A nanobody at the surface of PurS

The target is PurS, a subunit of phosphoribosylformylglycinamidine synthase: MRLTKMQYQATVTIEQKAGMLDPEGTTAKRALGHLGYAVESVKTAKLYEIVLEAESAEVAEQKVDEMCQKLIANPIIHNYTIKLKELN

The starting binder is a nanobody of 126 residues: QVQLVESGGGLVQAGGSLRLSCAVSGRTFSSGLKGWFRQAPGKEREFVATIRGSGDSTLYADSVKGRFTISRDTAKNMVFLQMNSLKIEDTALYYCAVSEYLIKTNSGWPFDYPYWGQGTQVTVSS

Co-folded model of the target and the binder:
């Protein structure tokens, strides 16, 4: 099999699992209330855009999932979503 | 403008077969996700099958494994669902959906496809 590498963009969204604290969201909600904006809730998330080369979209997805497991997220306390497309 | 048009639905006796087709126009989706979903009256929409990227990886709901086969024709920009050994429980409105993205989560099935068809009715009678 010949390995041909292509370029992929992964957009990773990382947020707290249900029941986990979100102190930044809680602080933002309180501050918005003081400014006169009544909101029901505020949640925060991180977004990473990662560009990488891989032999296929499936391989790129696996590599990005490993990055989430090892570094950029904590699967115990985070939900994350990886959206992946080929760059042309 | 992207459009998805399903066809091939109809009335069929239990144990029979149908082949659903989905024609995608306006754009080619060669490396993203393509899938079939269904919704029975009074129930939430559920995942049926998906086919991924250039590797043609497939996933199926447990309720249809071994009976349904998803496939695609990339040159014609079409997605298919071969439905064999149909059961009364398979009665539903079947939707085609496509994405330019592969989508993976650590907590569930990806239902957030950007493009959907209007659906084709499948009715299985005894």
């Amino acid at each position: 099999m010949r390995l041909t590498k292509m370029q992929y963009q992964a957009t990773v969204t990382i947020e707290q699992k249900a029941g986990m604290l979100d102190p930044e969201g809680t602080t933002a909600k309180r501050a918005l209330g003081h400014l006169g904006y009544a909101v029901e809730s505020v949640k925060t998330a991180k977004l990473y855009e990662i560009v990488l080369e891989a032999e296929s979209a499936e391989v790129a997805e696996q590599k990005v999932d490993e990055m989430c497991q090892k570094l950029i997220a904590n699967p115990i306390i985070h939900n994350y979503t990886i959206k992946l497309k080929e760059l042309n | 403008q992207v459009q998805l048009v399903e066809s091939g639905g109809g009335l069929v006796q239990a144990g029979g077969s149908l082949r659903l087709s989905c024609a995608v126009s306006g754009r080619t989706f060669s490396s993203g996700l393509k899938g079939w979903f269904r919704q029975a009256p009074g129930k939430e929409r559920e995942f049926v099958a998906t086919i991924r990227g250039s590797g043609d990886s497939t996933l199926y709901a447990d309720s249809v494994k071994g009976r349904f086969t998803i496939s695609r024709d990339t040159a014609k920009n079409m997605v298919f669902l071969q439905m064999n050994s149909l059961k009364i429980e398979d009665t539903a409105l079947y939707y085609c959906a496509v994405s330019e993205y592969l989508i993976k989560t650590n907590s569930g099935w990806p239902f957030d496809y950007p493009y959907w068809g209007q659906g084709t009715q499948v009715t299985v009678s005894s």

Residues are numbered sequentially along each chain, not by an antibody scheme. Every structure and binding outcome here is computed, and none is measured.

The site combines target strands, including the stretch from His78 to Glu86, with a helix bearing Ala57 and the acidic Glu58, Glu61 and Asp65. The binder's third recognition loop, CDR3, lies along the strand, with Leu102, Lys104 and Asn106 making backbone hydrogen bonds to target Leu84, Ile82 and Tyr80, respectively. From CDR2, Arg52 forms a salt bridge with target Glu61. Each trial makes a mutation in the best binder so far, called the baseline.

In the first trial, introducing Phe111Leu improves predicted binding. Neither the aromatic ring nor the smaller leucine at this CDR3 position touches the target steadily. Elsewhere, binder Thr105 trades its packing against target Thr81 for a hydrogen bond to the backbone of Tyr80. The benefit may therefore be indirect, arising from how the loop settles. Leu111 enters the baseline.

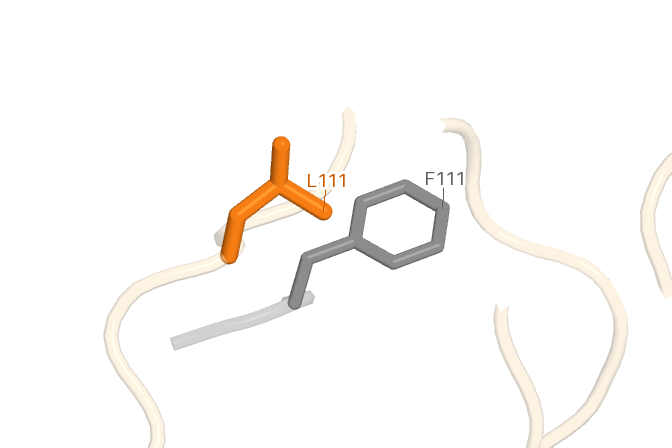
Phe111Leu is shown with the old side chain gray and the new one orange; target residues, blue in other close-ups, are too distant to be drawn. In every panel, a dashed line is a polar contact in that particular model; only those that persist from model to model count as bonds in the text.

The Leu102Trp variant is predicted to underperform the baseline. Leucine, in CDR3, rests against Ala57 and Glu61 of the target helix while its backbone pairs with target Leu84. With tryptophan, the binder cannot be placed reliably. A large, rigid ring may fit poorly between helix and strand, and leucine stays.

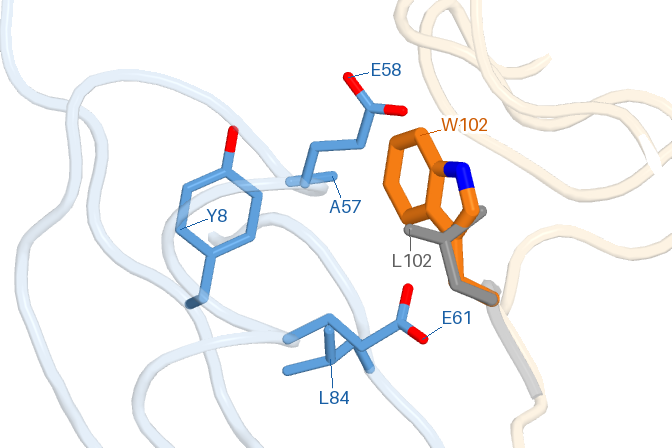
Leu102Trp is shown with target Tyr8, Ala57, Glu58, Glu61 and Leu84.

If the binder carries Leu102Asp, it is expected to bind far less strongly. Again no dependable arrangement of the complex emerges. Aspartate removes the nonpolar surface that meets target Ala57 and would bring a negative charge near Glu58 and Glu61, either of which could explain the loss. The mutation is dropped.

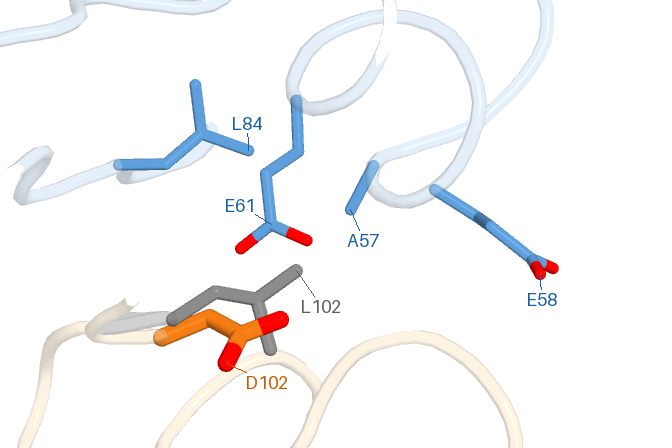
Leu102Asp is shown with target Ala57, Glu58, Glu61 and Leu84.

With Lys104Trp, the modelled complex is far less stable. The CDR3 lysine lies against target Glu61 and Asp65, where a flexible chain with a positive tip suits the acidic surface, and its backbone bonds to target Ile82. Tryptophan leaves the binding geometry uncertain, so lost charge and added bulk remain equally possible causes. Lysine is kept.

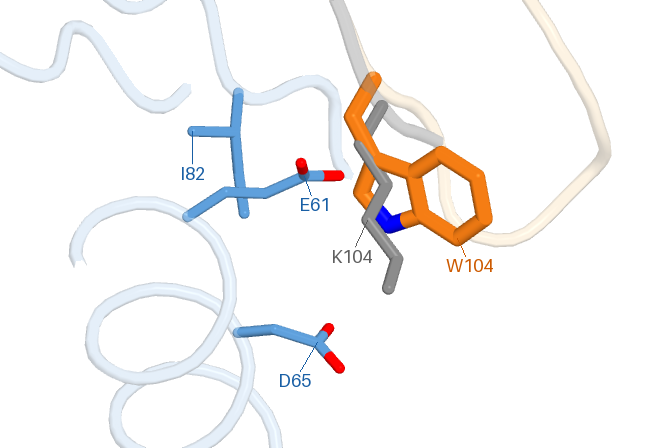
Lys104Trp is shown with target Glu61, Asp65 and Ile82.

Under Pro110Ile, the predicted interaction is favoured. This CDR3 position has no lasting target contact before or after. However, Ser30 and Ser31 of CDR1 gain hydrogen bonds to target Glu86, and Ser31 also packs against it. Binder Arg52 loses its salt bridge, while Leu102 and Lys104 lose their packing against target Ala57 and Asp65, respectively. Removing proline's backbone constraint may let the loops sit differently. Ile110 is carried forward.

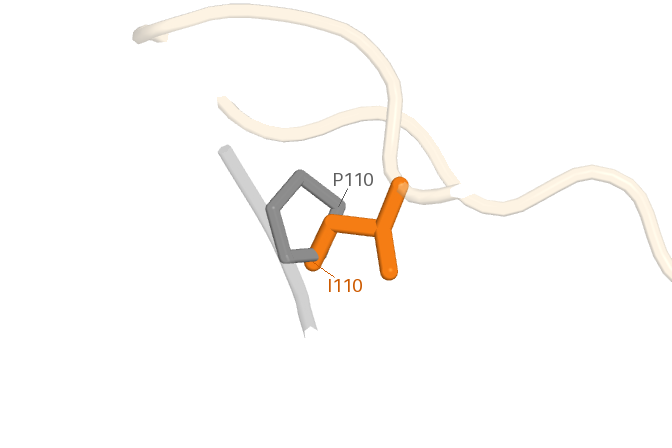
Pro110Ile is shown with no target residue near enough to draw.

Asp56Ser, in CDR2, reads as a gain for predicted binding. Neither residue holds a steady contact, but removing a negative charge near target Glu58 may ease repulsion. Binder Arg52 regains its salt bridge to target Glu61, Leu102 returns to target Ala57, and Lys104 switches its salt bridge from target Glu61 to Asp65. Links from binder Ser54 to the target's Ala57 backbone and from binder Glu100 to target Lys85 are lost. The serine joins the baseline.

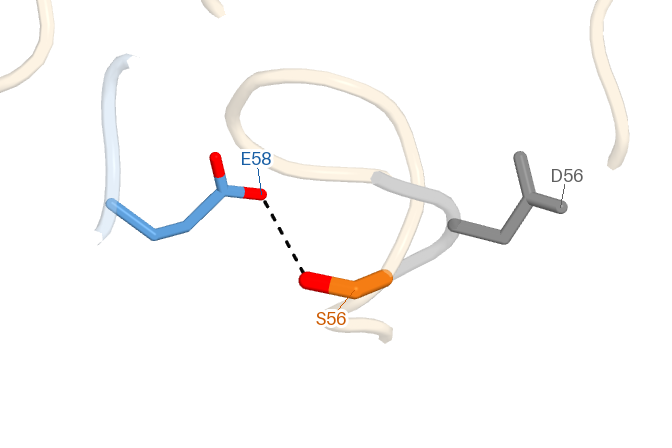
Asp56Ser is shown with target Glu58.

Introducing Tyr101Asn greatly impairs predicted binding. The CDR3 tyrosine lies against target Lys83 and Lys85, whose long hydrocarbon stems offer a good surface for an aromatic ring. The asparagine variant yields no trustworthy placement, plausibly because a short amide cannot cover that surface. Tyrosine remains.

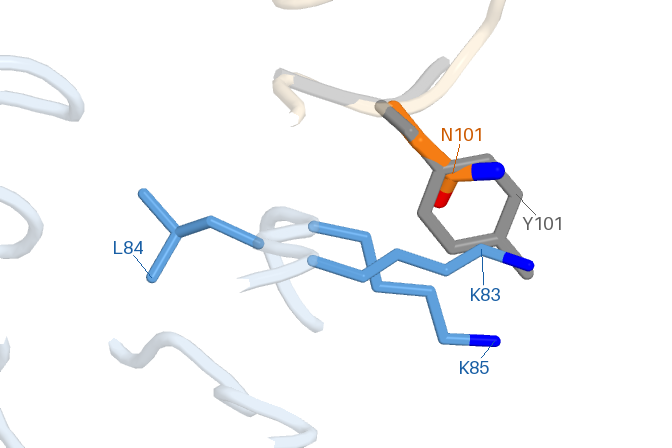
Tyr101Asn is shown with target Lys83, Leu84 and Lys85.

Leu102Met outperforms the baseline in the predictions. In this baseline, leucine contacts target Ala57 and Leu84; methionine contacts Ala57 and Glu61 and preserves the backbone bond to Leu84. Its unbranched, flexible chain may follow the helix more comfortably while staying nonpolar. Binder Ser54 exchanges a hydrogen bond to target Glu58 for one to the Ala57 backbone, and binder Glu100 recovers its salt bridge with target Lys85, although Ser31 lets go of target Glu86. Met102 is adopted.

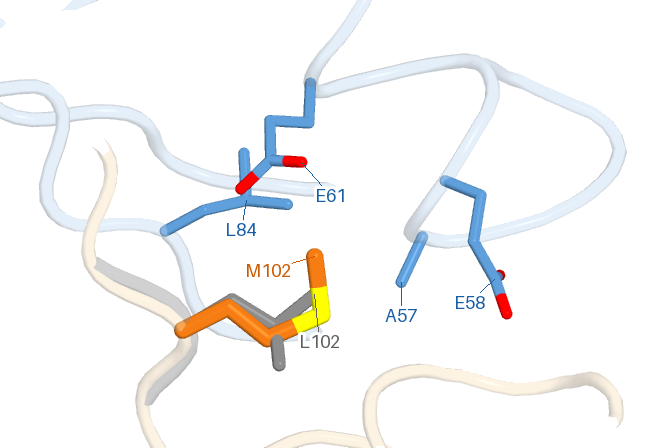
Leu102Met is shown with target Ala57, Glu58, Glu61 and Leu84.

If the binder carries Ser30Thr, it is expected to bind about as strongly as before. Serine and threonine both offer a hydroxyl, and each hydrogen bonds from CDR1 to target Glu86. The extra methyl group appears to matter little, and the baseline keeps serine.

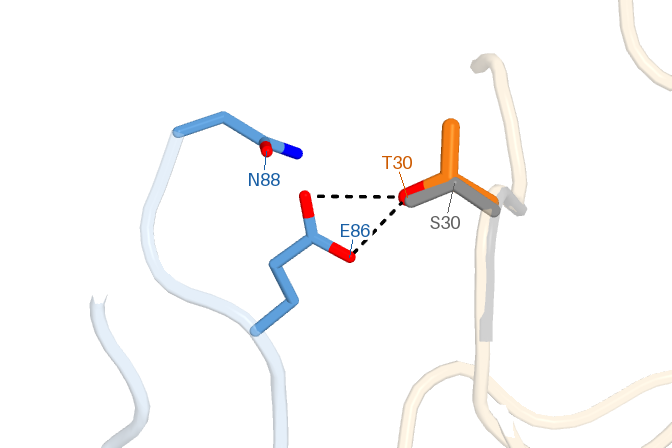
Ser30Thr is shown with target Glu86 and Asn88.

Once the binder acquires Arg52Leu, the computed complex is far less stable. Arginine's salt bridge with target Glu61 gives way to a leucine that only grazes Glu58. Binder Lys104 shifts its salt bridge from target Asp65 to Glu61, while Met102 loses contact with Glu61 and Gly55 loses its backbone bond to target Glu58. A shorter, nonpolar side chain seems a poor partner for this acidic patch. Arginine stays.

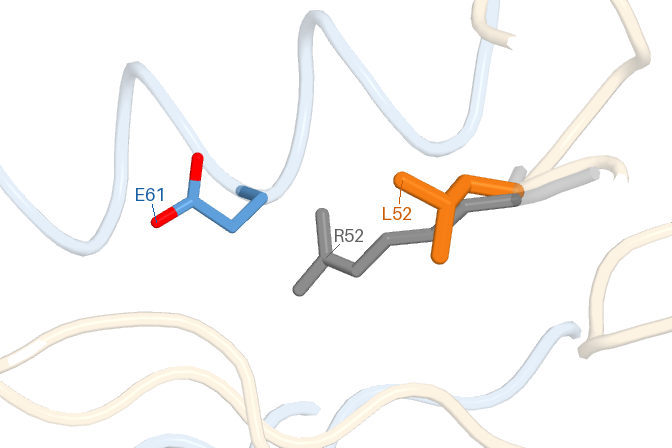
Arg52Leu is shown with target Glu61.

Under Tyr101Arg, the predicted interaction is strongly disfavoured. The ring that rests on target Lys83 and Lys85 is gone, and the binder's position becomes uncertain. Arginine has the length that asparagine lacks, but would put a positive charge beside those lysines. Together the variants suggest a need for a broad, uncharged surface, and tyrosine is retained.

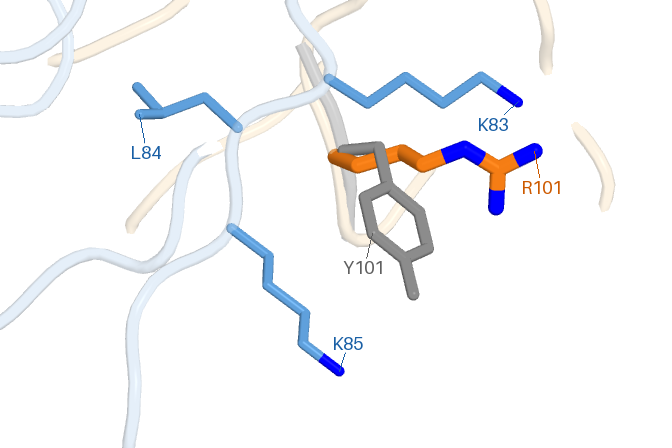
Tyr101Arg is shown with target Lys83, Leu84 and Lys85.

Arg52Glu amounts to a large loss for predicted binding. The attraction to target Glu61 is replaced by a carboxylate close to the similarly charged Glu58. Binder Ser54 and Gly55 lose their backbone bonds to that glutamate, as might follow from local repulsion. New contacts, including a hydrogen bond from binder Ser56 to target Glu58, do not appear to compensate. The mutation is set aside.

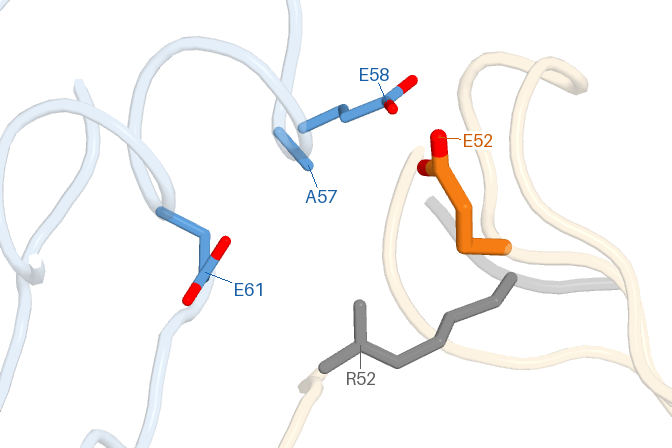
Arg52Glu is shown with target Ala57, Glu58 and Glu61.

When introduced into the baseline, Met102Glu severely impairs modelled binding. The backbone bond to target Leu84 survives, but the side-chain packing against Ala57 and Glu61 disappears, as does the salt bridge made by binder Arg52. Glutamate is close to methionine in length, which points to its charge and polarity as the likely problem beside an acidic helix. Methionine is kept.

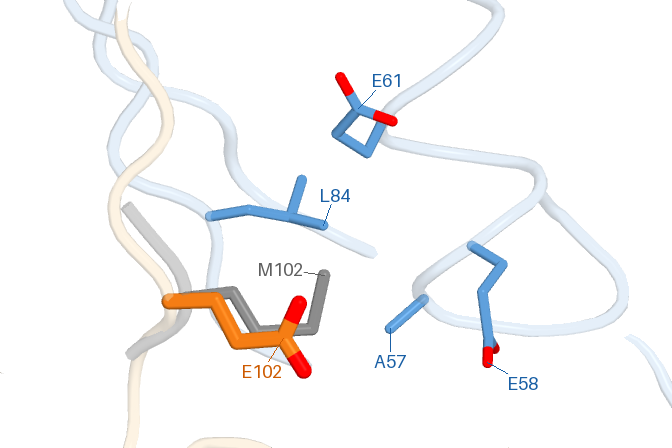
Met102Glu is shown with target Ala57, Glu58, Glu61 and Leu84.

The Gly55Arg variant is predicted to fall far short of the baseline. Arginine retains this CDR2 position's backbone bond to target Glu58 and adds packing against target Ser56 and Glu58, while binder Trp109 comes to touch Glu61. Yet binder Arg52 loses its salt bridge, Met102 loses contact with target Glu61, and Lys104 moves its salt bridge from target Asp65 to Glu61. The added bulk may disturb a better arrangement, even though the charge looks complementary. Glycine stays.

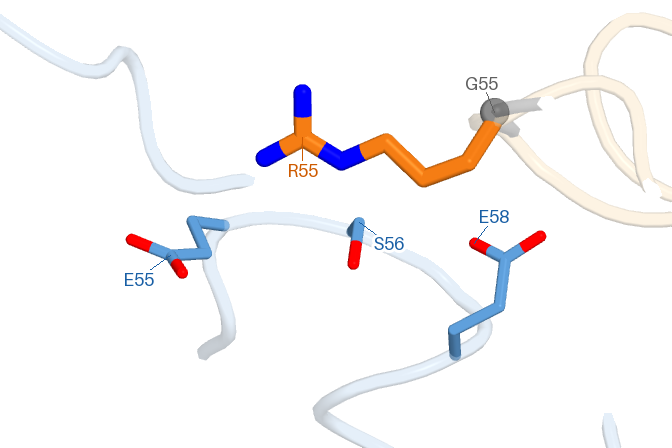
Gly55Arg is shown with target Glu55, Ser56 and Glu58.

With Arg52Asn, the binder is expected to hold the target far less strongly. Asparagine hydrogen bonds to target Glu58, but the salt bridge from this position to Glu61 is gone, along with that between binder Glu100 and target Lys85. A short, neutral hydrogen-bonding group apparently cannot stand in for arginine. The baseline is unchanged.

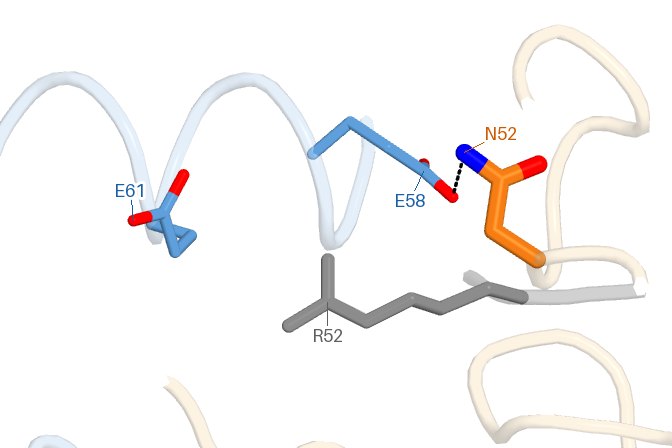
Arg52Asn is shown with target Glu58 and Glu61.

Should the binder acquire Met102Asn, the predicted complex is far less stable. Asparagine maintains the backbone pairing with target Leu84 but loses the packing against Ala57 and Glu61, and the CDR2 hydrogen bonds to the helix rearrange. Since asparagine is neutral, the result suggests that losing nonpolar contact is costly even without charge repulsion. Methionine remains.

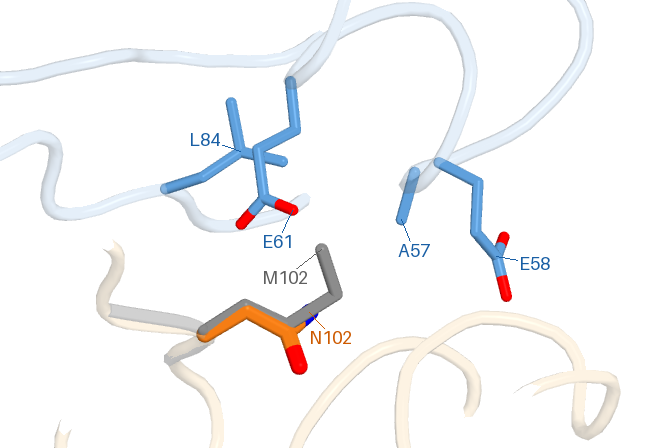
Met102Asn is shown with target Ala57, Glu58, Glu61 and Leu84.

Under Arg52Lys, the computed interaction is strongly disfavoured. Lysine keeps the positive charge, yet makes no salt bridge with target Glu61 and merely brushes Glu58. Binder Lys104 again turns from target Asp65 to Glu61, and Met102 loses its packing there. Charge alone seems insufficient: arginine's longer reach and flat guanidinium group probably matter too. The mutation is not kept.

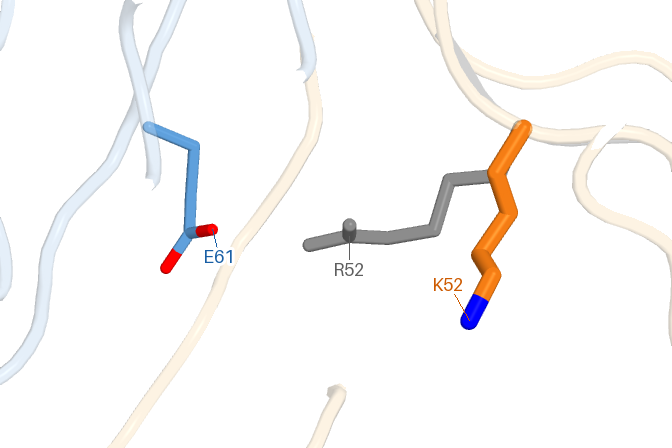
Arg52Lys is shown with target Glu61.

The best design overall carries Asp56Ser, Leu102Met, Pro110Ile and Phe111Leu. It is predicted to bind far better than the starting nanobody, and its interface is modelled with confidence.

Its sequence is: QVQLVESGGGLVQAGGSLRLSCAVSGRTFSSGLKGWFRQAPGKEREFVATIRGSGSSTLYADSVKGRFTISRDTAKNMVFLQMNSLKIEDTALYYCAVSEYMIKTNSGWILDYPYWGQGTQVTVSS

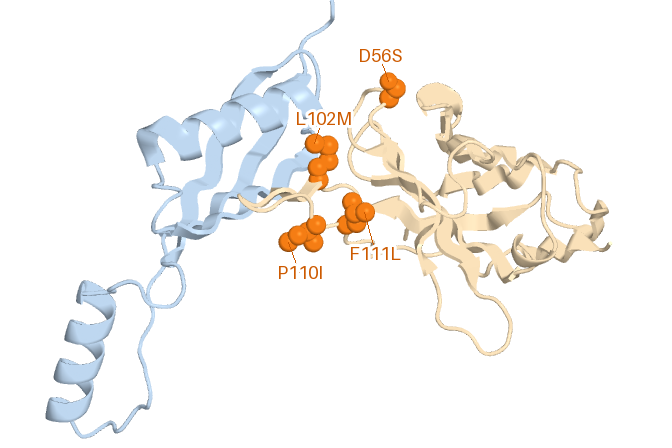
The whole final complex is shown with the target pale blue, the binder pale orange and the side chains that differ from the start as orange spheres.

Against this target, the predictions favour a CDR3 that pairs its backbone with the target strand through binder positions 102, 104 and 106. Along that loop, they favour tyrosine at 101 against target Lys83 and Lys85, a medium-sized nonpolar side chain at 102, with methionine ahead of leucine, and lysine at 104 beside target Glu61 and Asp65. In CDR2 they favour arginine specifically at 52, to reach target Glu61, with glycine at 55 and neutral serine at 56. In CDR1, serine or threonine at 30 serves about equally against target Glu86. Isoleucine at binder position 110 and leucine at 111 appear to help without steady contact.

The predictions disfavour acidic binder residues facing the acidic helix, polar or very bulky residues at 102, and asparagine or arginine in place of the ring at 101. They also disfavour tryptophan at 104 and arginine at 55, where new contacts come at the expense of established ones.